Substitutions in a minibinder against HmrR

The target was the HTH-type transcriptional regulator HmrR from Actinomycetes.

Target sequence: MTENTANQAATTWTVGEMAERVGVATHVLRHWEDEGLLHPERTAAGYRRYRLDDLVRILAIQHNQRAGMALPEIKAMLDMDNADRHRILEAHLDKLDQLSREIALSRAMTEHALRCRNHDISRCPRFADIVGQVAEEPGHTPDFEQFGVRRDPDGPTA

Starting binder: PSKPEEIVDLLEEYAVRKMRERGYSEEDVEGMRRTFAFLRRKYPDKELLARVALMLVSAAFLL

Modelled complex:
Amino acid sequence: MTENTANQAATTWTVGEMAERVGVATHVLRHWEDEGLLHPERTAAGYRRYRLDDLVRILAIQHNQRAGMALPEIKAMLDMDNADRHRILEAHLDKLDQLSREIALSRAMTEHALRCRNHDISRCPRFADIVGQVAEEPGHTPDFEQFGVRRDPDGPTA
Amino acid sequence: PSKPEEIVDLLEEYAVRKMRERGYSEEDVEGMRRTFAFLRRKYPDKELLARVALMLVSAAFLL
């Protein structure tokens, strides 16, 4: 494995080879080039050749897409001279915080569903306890609003 | 798609190359190789290992 990796680092890849390596269709790599995210070298005949630097950049683009960033945001983040970089990163952290809270709630609900197979989730004693803990501030009545309605800070509940 | 282990190997090679290009000492380069060795021991789940290694490389060289 290590020797094979070293050999490939000394070589270039075609668009087809790179696409297979990173698990995308070839048109995705071409689209990213059109958007200014990639700059592969070209042969004299005009064929794209990807290097190790391109591979690492592609992996970073994929990672940030999976984390919820749009291509313009990713491009701005990877451009060290972008004046909006700080703002973009802070906005992304806010999105990640919200998503993390939603995942935690979904995990808790799923765990209850597994343990409370004979009950409506809303009637499970542990579910009621979770809702109470989430609603730690004084409220007139327990309300599932905090549990399921606020999936996005900018969502429709405003 | 490449196996996660192959991705980690390529990421290590990239990091070492970038460090040498940026004038880091061979002692610093060896420190990076020890970091990758540590990550491989700490994360037996190879998919998770590849993601952690990518985050390390991104923080050090891309962001």
């Amino acid at each position: 494995m290590t020797e094979n990796t070293a050999n490939q680092a000394a070589t270039t890849w075609t668009v087809g080879e790179m696409a297979e390596r990173v698990g995308v269709a070839t048109h995705v790599l071409r689209h990213w080039e059109d958007e200014g995210l990639l700059h592969p070298e070209r042969t004299a005949a005009g064929y794209r050749r990807y290097r190790l630097d391109d591979l690492v950049r592609i992996l970073a683009i994929q990672h940030n897409q999976r984390a919820g960033m749009a291509l313009p945001e990713i491009k701005a983040m990877l451009d060290m001279d972008n004046a909006d970089r700080h703002r973009i990163l802070e906005a992304h952290l806010d999105k990640l915080d919200q998503l993390s809270r939603e995942i935690a709630l979904s995990r808790a609900m799923t765990e209850h569903a597994l343990r409370c197979r004979n009950h409506d989730i809303s009637r499970c004693p542990r579910f009621a306890d979770i809702v109470g803990q989430v609603a730690e501030e004084p409220g007139h009545t327990p309300d599932f609003e905090q549990f399921g309605v606020r999936r996005d800070p900018d969502g429709p509940t405003a | 798609p490449s196996k996660p282990e192959e991705i980690v190997d390529l990421l290590e090679e990239y990091a070492v190359r970038k460090m040498r290009e940026r004038g880091y000492s061979e002692e610093d380069v060896e420190g990076m190789r020890r970091t990758f060795a540590f990550l491989r021991r700490k994360y037996p789940d190879k998919e998770l290992l590849a993601r952690v290694a990518l985050m390390l490389v991104s923080a050090a060289f891309l962001l």

All structures and binding effects here were computed rather than measured, so however plausible, they remain predictions.

1. The first variant changed the binder's T to V at position 35 and S to Q at position 58. T35 had no steady target contact, and S58, on helix 3, only grazed the target's A60. The predicted outcome was a large gain of affinity, and this variant became the parent. Q58 hydrogen-bonded to the target's N64, probably thanks to its longer reach. V35 made no steady contact, though it may have helped indirectly.

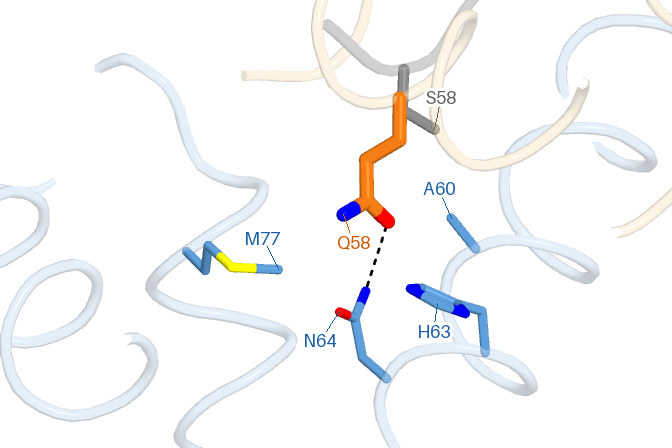
S to Q at position 58 near target A60, H63 and N64, with the old side chain gray, the new one orange and target residues blue. In every panel, a dashed line is a polar contact in that particular model; a bond that most other predictions lack is treated as absent in the text.

2. Next came Y to I at position 14 and L to D at position 54. Y14 had rested against target L52, D53 and V56, and L54 against L59, A60 and H63. Following these substitutions, the modelled complex was far less stable. No reliable pose emerged. Losing the ring and putting a charge on a mostly nonpolar patch could each have been costly.

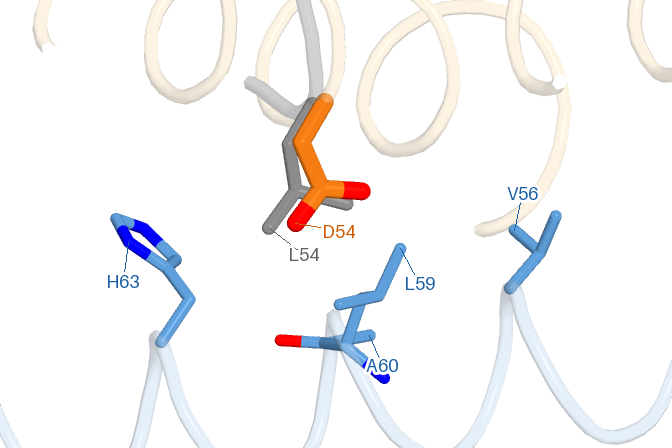
L to D at position 54, laid onto the parent's pose, with target L59, A60 and H63.

3. This variant took V to I at position 16, which had no steady target contact, and L to I at position 54, which lay against target L59, A60 and H63. The pair strengthened predicted binding, and the variant became the parent. I54 kept L59 and A60 but left H63, while I16 made no steady contact. The binder's E6 gained a salt bridge to target R21 and its I7 settled against R21 and L59, as its S2 lost hydrogen bonds to R21. Either substitution may have shifted how the binder sat.

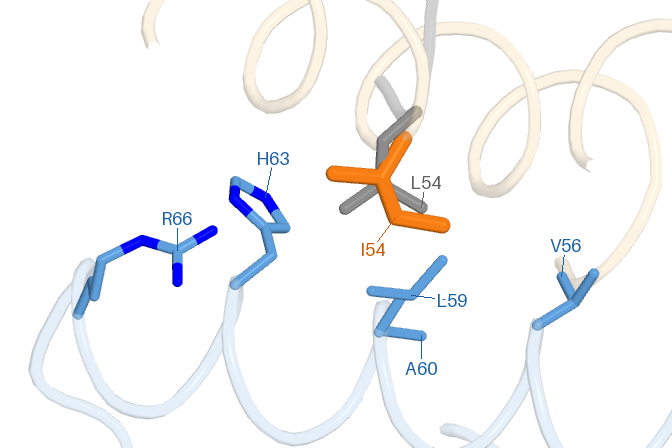
L to I at position 54, with target L59, A60 and H63.

4. L went to F at position 11, and Q to I at position 58. L11 had touched target V56 and L59, while Q58 bonded to N64. For this variant, predicted affinity declined steeply. The binder's placement was uncertain, but isoleucine cannot make that side-chain hydrogen bond, and phenylalanine may have been too bulky.

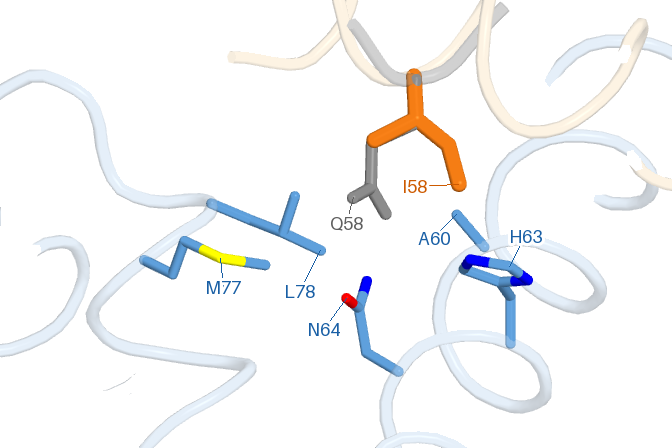
Q to I at position 58, with target A60, H63 and N64.

5. L to F at position 11 was then paired with Q to D at position 58, again altering the contacts with target V56, L59 and N64. The prediction was a large loss of affinity. F11 kept both neighbors, and D58 bonded to N64 and touched A60. The binder's I7, L10 and R51, however, lost contact with target R21, W13 and R66, respectively, suggesting a disturbed fit.

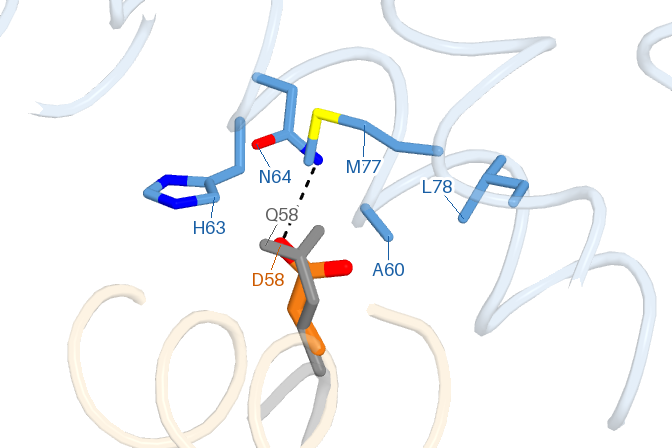
Q to D at position 58, with target A60 and N64.

6. The substitutions were R to H at position 51 and L to M at position 62, where the old residues touched target R66 and V56, respectively. Afterward, the complex was predicted to be much less stable. H51 stayed against R66, and M62 added R57 and A60. On helix 1, the binder's I7 left target R21 and its L10 left W13, which may have outweighed the additions.

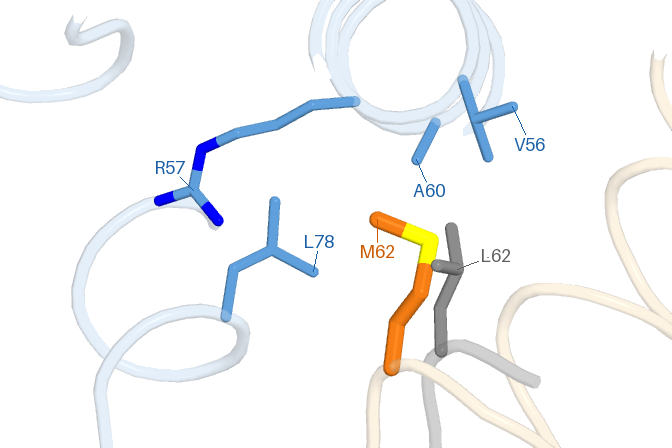
L to M at position 62, with target V56, R57 and A60.

7. Here E became L at position 13 and I became F at position 54. E13 had leaned on target L52, and I54 on L59 and A60. These changes greatly weakened predicted binding. L13 additionally reached target Q8 and A9, and F54 reached H63. Yet the binder's I7 lost target R21 and L59, and its L11 lost V56, perhaps because the larger ring pushed helix 1 aside.

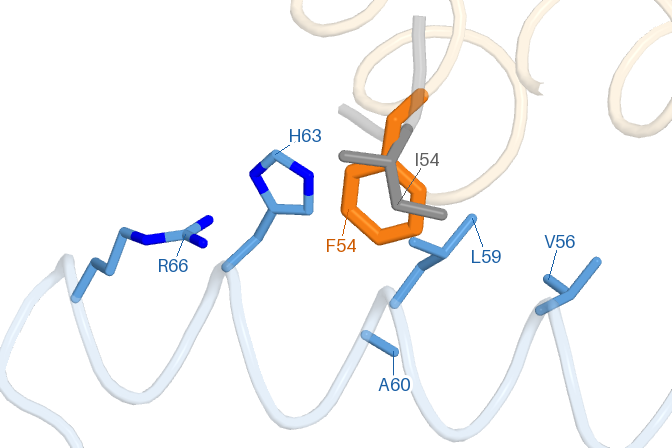
I to F at position 54, with target L59, A60 and H63.

8. This variant carried I to G at position 54 and L to Y at position 62, replacing side chains that met target L59 and A60, and V56, respectively. Its computed affinity fell sharply. G54 had no steady contact, and Y62 traded V56 for R57 and L78. The binder's L11 also lost V56, so the nonpolar center of the interface was probably left poorly covered.

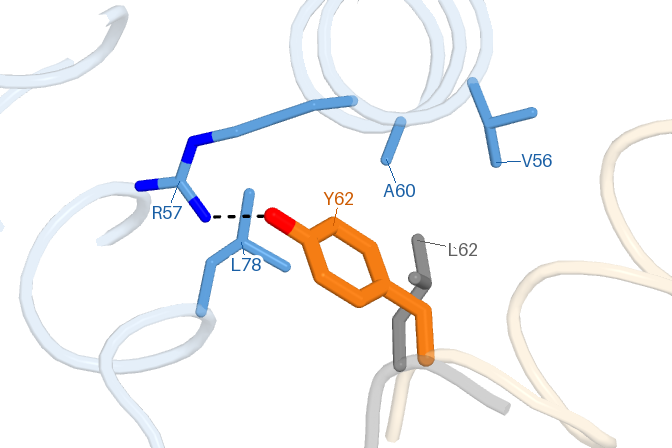
L to Y at position 62, with target V56, R57 and L78.

9. E was changed to D at position 13, next to target L52, and M to E at position 55, next to target H63. The predicted result was a loss of affinity. The shorter D13 hardly reached L52, while E55 stayed against H63 and added a hydrogen bond. That bond apparently did not repay the packing lost here and at target W13, R21 and R66.

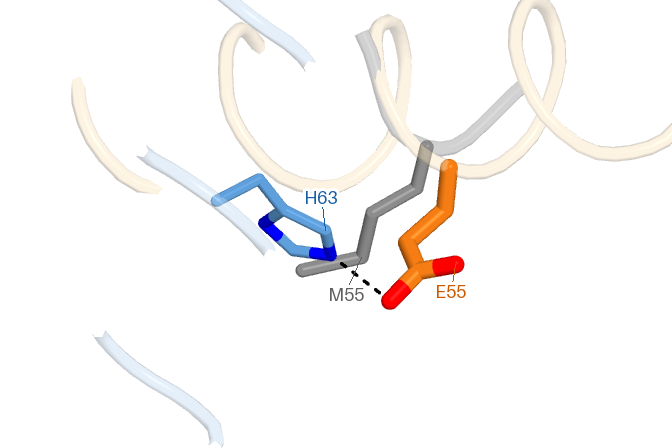
M to E at position 55, with target H63.

10. The next pair was E to Y at position 13, which had touched target L52, and I to K at position 54, which had touched target L59 and A60. With both in place, the modelled complex was far less stable. Y13 added target M1, A6 and A9. K54 gave up the nonpolar patch and lay near the target's R66, where the like charges probably repelled.

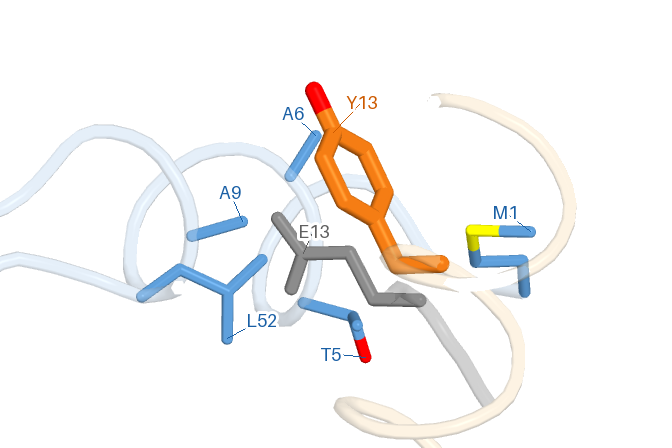
E to Y at position 13, with target M1, A6, A9 and L52.

11. K to D at position 18 came with Q to H at position 58. K18 had formed a salt bridge with target D53, and Q58 a hydrogen bond with N64. Together the substitutions severely weakened predicted binding. H58 kept the bond and added A60 and H63, but D18 had no steady contact. Reversing the charge near an acidic target residue was a plausible cause, though H58 could have contributed.

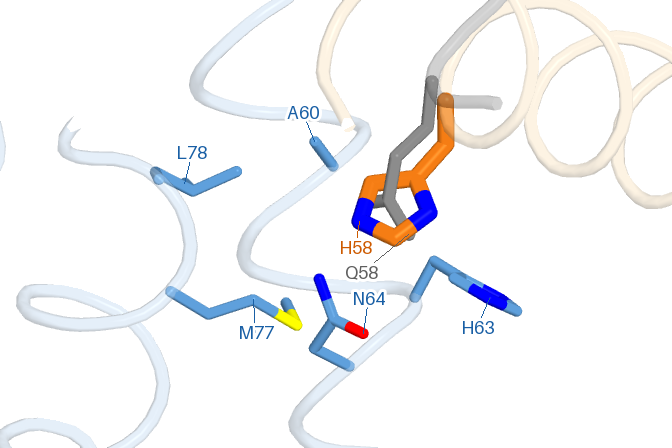
Q to H at position 58, with target A60, H63 and N64.

12. L to P at position 10 was combined with Q to H at position 58. L10 had nestled among target W13, L52 and L55, and Q58 had bonded to N64. For this variant, modelled affinity dropped a long way. H58 behaved as before, P10 kept only L55, and the binder's E6 exchanged its salt bridge to target R21 for a backbone hydrogen bond. Proline may well have distorted helix 1.

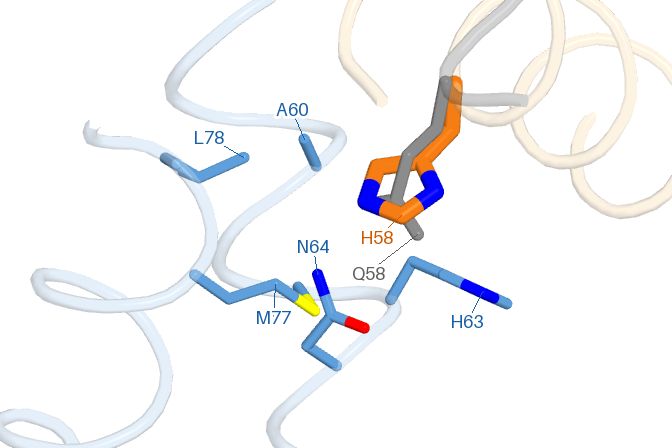
Q to H at position 58, with target A60, H63 and N64.

13. This variant had E to W at position 6 and Y to F at position 14. E6 had paired with the charge of target R21, and Y14 had covered L52, D53 and V56. A large loss of affinity was predicted. F14 kept all three neighbors, while W6 lay against R21 and L55, and the binder's I7 left R21. The missing salt bridge was a likely cost, but the tyrosine hydroxyl may also have mattered.

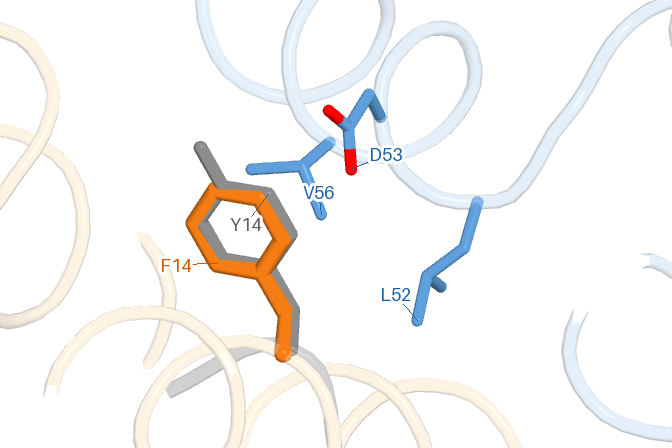
Y to F at position 14, with target L52, D53 and V56.

14. S became H at position 2, in a loop that only brushed target E20 and R21, and L became N at position 10, beside target W13, L52 and L55. Following these changes, the complex was computed to be less stable. H2 remained marginal. N10 bonded to R21 and kept both leucines but lost W13, suggesting that a polar amide suited this greasy site less well.

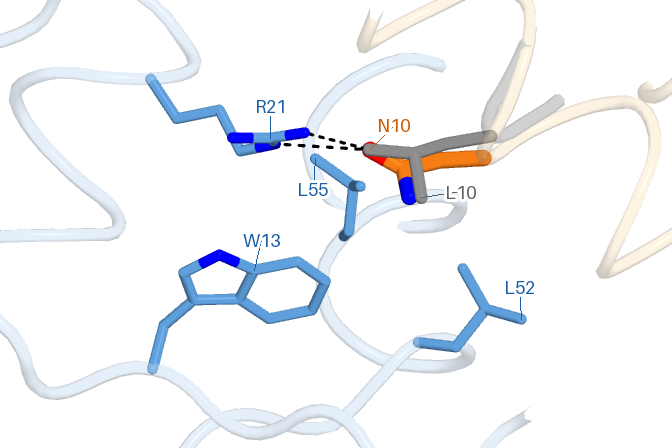
L to N at position 10, with target W13, R21, L52 and L55.

15. R went to Q at position 17, and F to Y at position 38. R17 had formed a salt bridge with target D53, and F38 had no steady target contact. The pair left predicted binding about as it was, and the parent was kept. Q17 only skimmed target L52, and Y38 made no steady contact. The bridge seemed dispensable, perhaps because the binder's K18 still paired with D53.

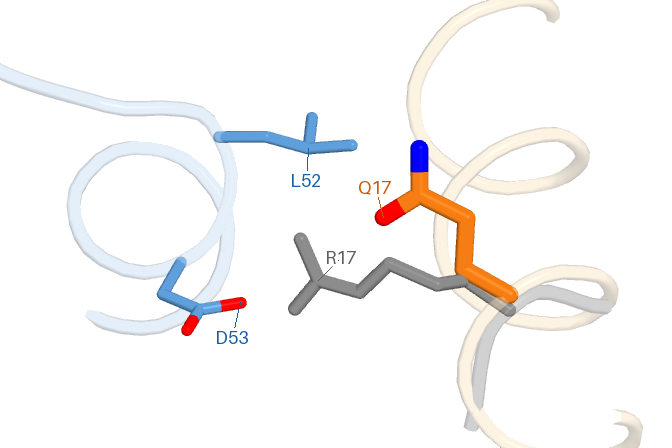
R to Q at position 17, with target L52 and D53.

16. The substitutions were I to L at position 7, which had touched target R21 and L59, and Y to D at position 14, which had touched target L52, D53 and V56. Predicted affinity declined drastically. No dependable pose was found. Aspartate would remove the ring's broad surface and put a negative charge near D53, though the change at position 7 could share the blame.

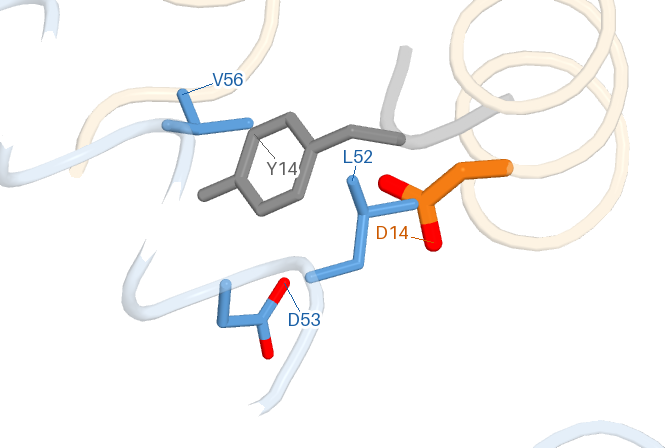
Y to D at position 14, with target L52, D53 and V56.

17. This variant took L to F at position 10 and L to Y at position 11. Between them, the leucines had covered target W13, L52, L55, V56 and L59. The computed outcome was a large loss of affinity. Both rings kept those contacts, F10 added R21, and Y11 bonded to the backbone of V56. But the binder's I7, R51 and I54 each lost a contact, as though the extra bulk had propped the interface apart.

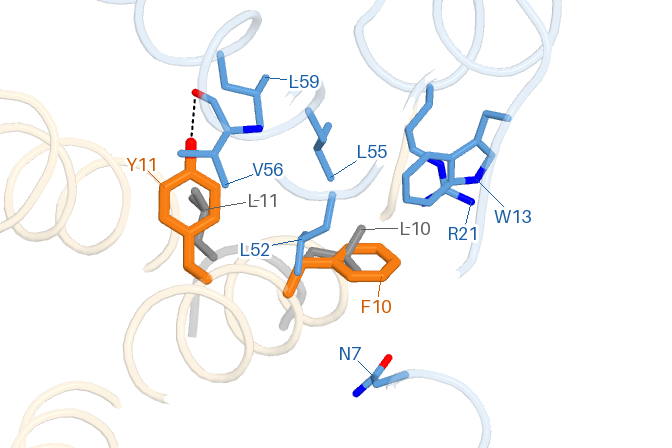
L to F at position 10 and L to Y at position 11, with target W13, R21, L52, L55, V56 and L59.

18. E to Q at position 13, beside target L52, accompanied F to Y at position 38, which had no steady target contact. The resulting complex was predicted to be less stable. Q13 still touched L52 and Y38 still made no steady contact, so the contacts offered no explanation. Since Y38 had appeared harmless in variant 15, losing the charge at position 13 was the likelier cause.

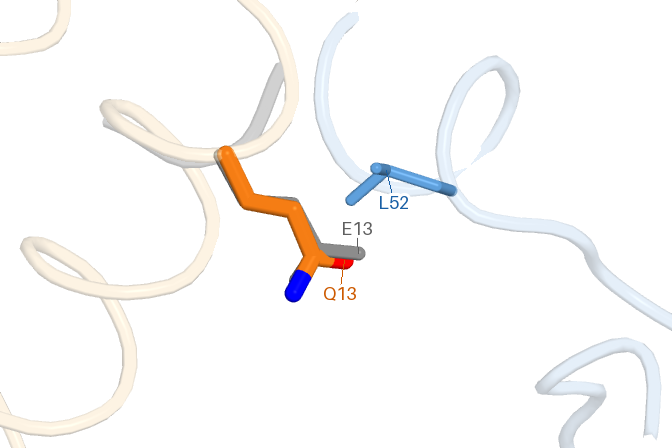
E to Q at position 13, with target L52.

19. L was changed to N at position 11 and K to Q at position 18. L11 had sat against target V56 and L59, and K18 had paired with D53. These substitutions weakened predicted binding greatly. N11 and Q18 scarcely reached those partners, so the binder probably paid for losing nonpolar packing and a salt bridge together.

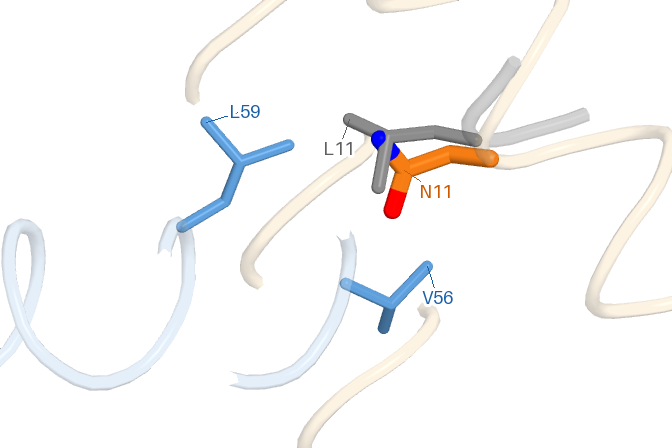
L to N at position 11, with target V56 and L59.

The best design overall was variant 3, with a confidently modelled interface and far stronger predicted binding than the start. It carried V to I at position 16, T to V at position 35, L to I at position 54 and S to Q at position 58.

Final binder: PSKPEEIVDLLEEYAIRKMRERGYSEEDVEGMRRVFAFLRRKYPDKELLARVAIMLVQAAFLL

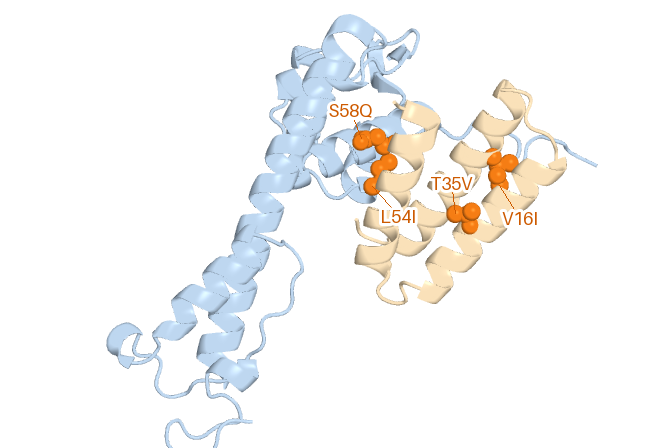
The whole final complex, with the target pale blue, the binder pale orange and the side chains that differ from the start as orange spheres.

The predictions favored a binder that covered the target's nonpolar stretch of L52, L55, V56, L59 and A60 with medium-sized aliphatic side chains: I7, L10, L11, I54 and L62, joined by the ring of Y14. Around that center, they favored an acid at binder position 6 for target R21, a base at 18 for D53, and glutamine at 58 for N64. Glutamate was preferred at binder position 13, for unclear reasons, while the charge at 17 seemed optional.

Because substitutions came in pairs, these assignments remain inferences. The predictions argued against charged or small polar residues on the nonpolar stretch, rings in place of its aliphatic partners, proline in helix 1, and like charges near target D53 or R66. Extra contacts alone were a poor guide, since many variants that made them lost packing elsewhere.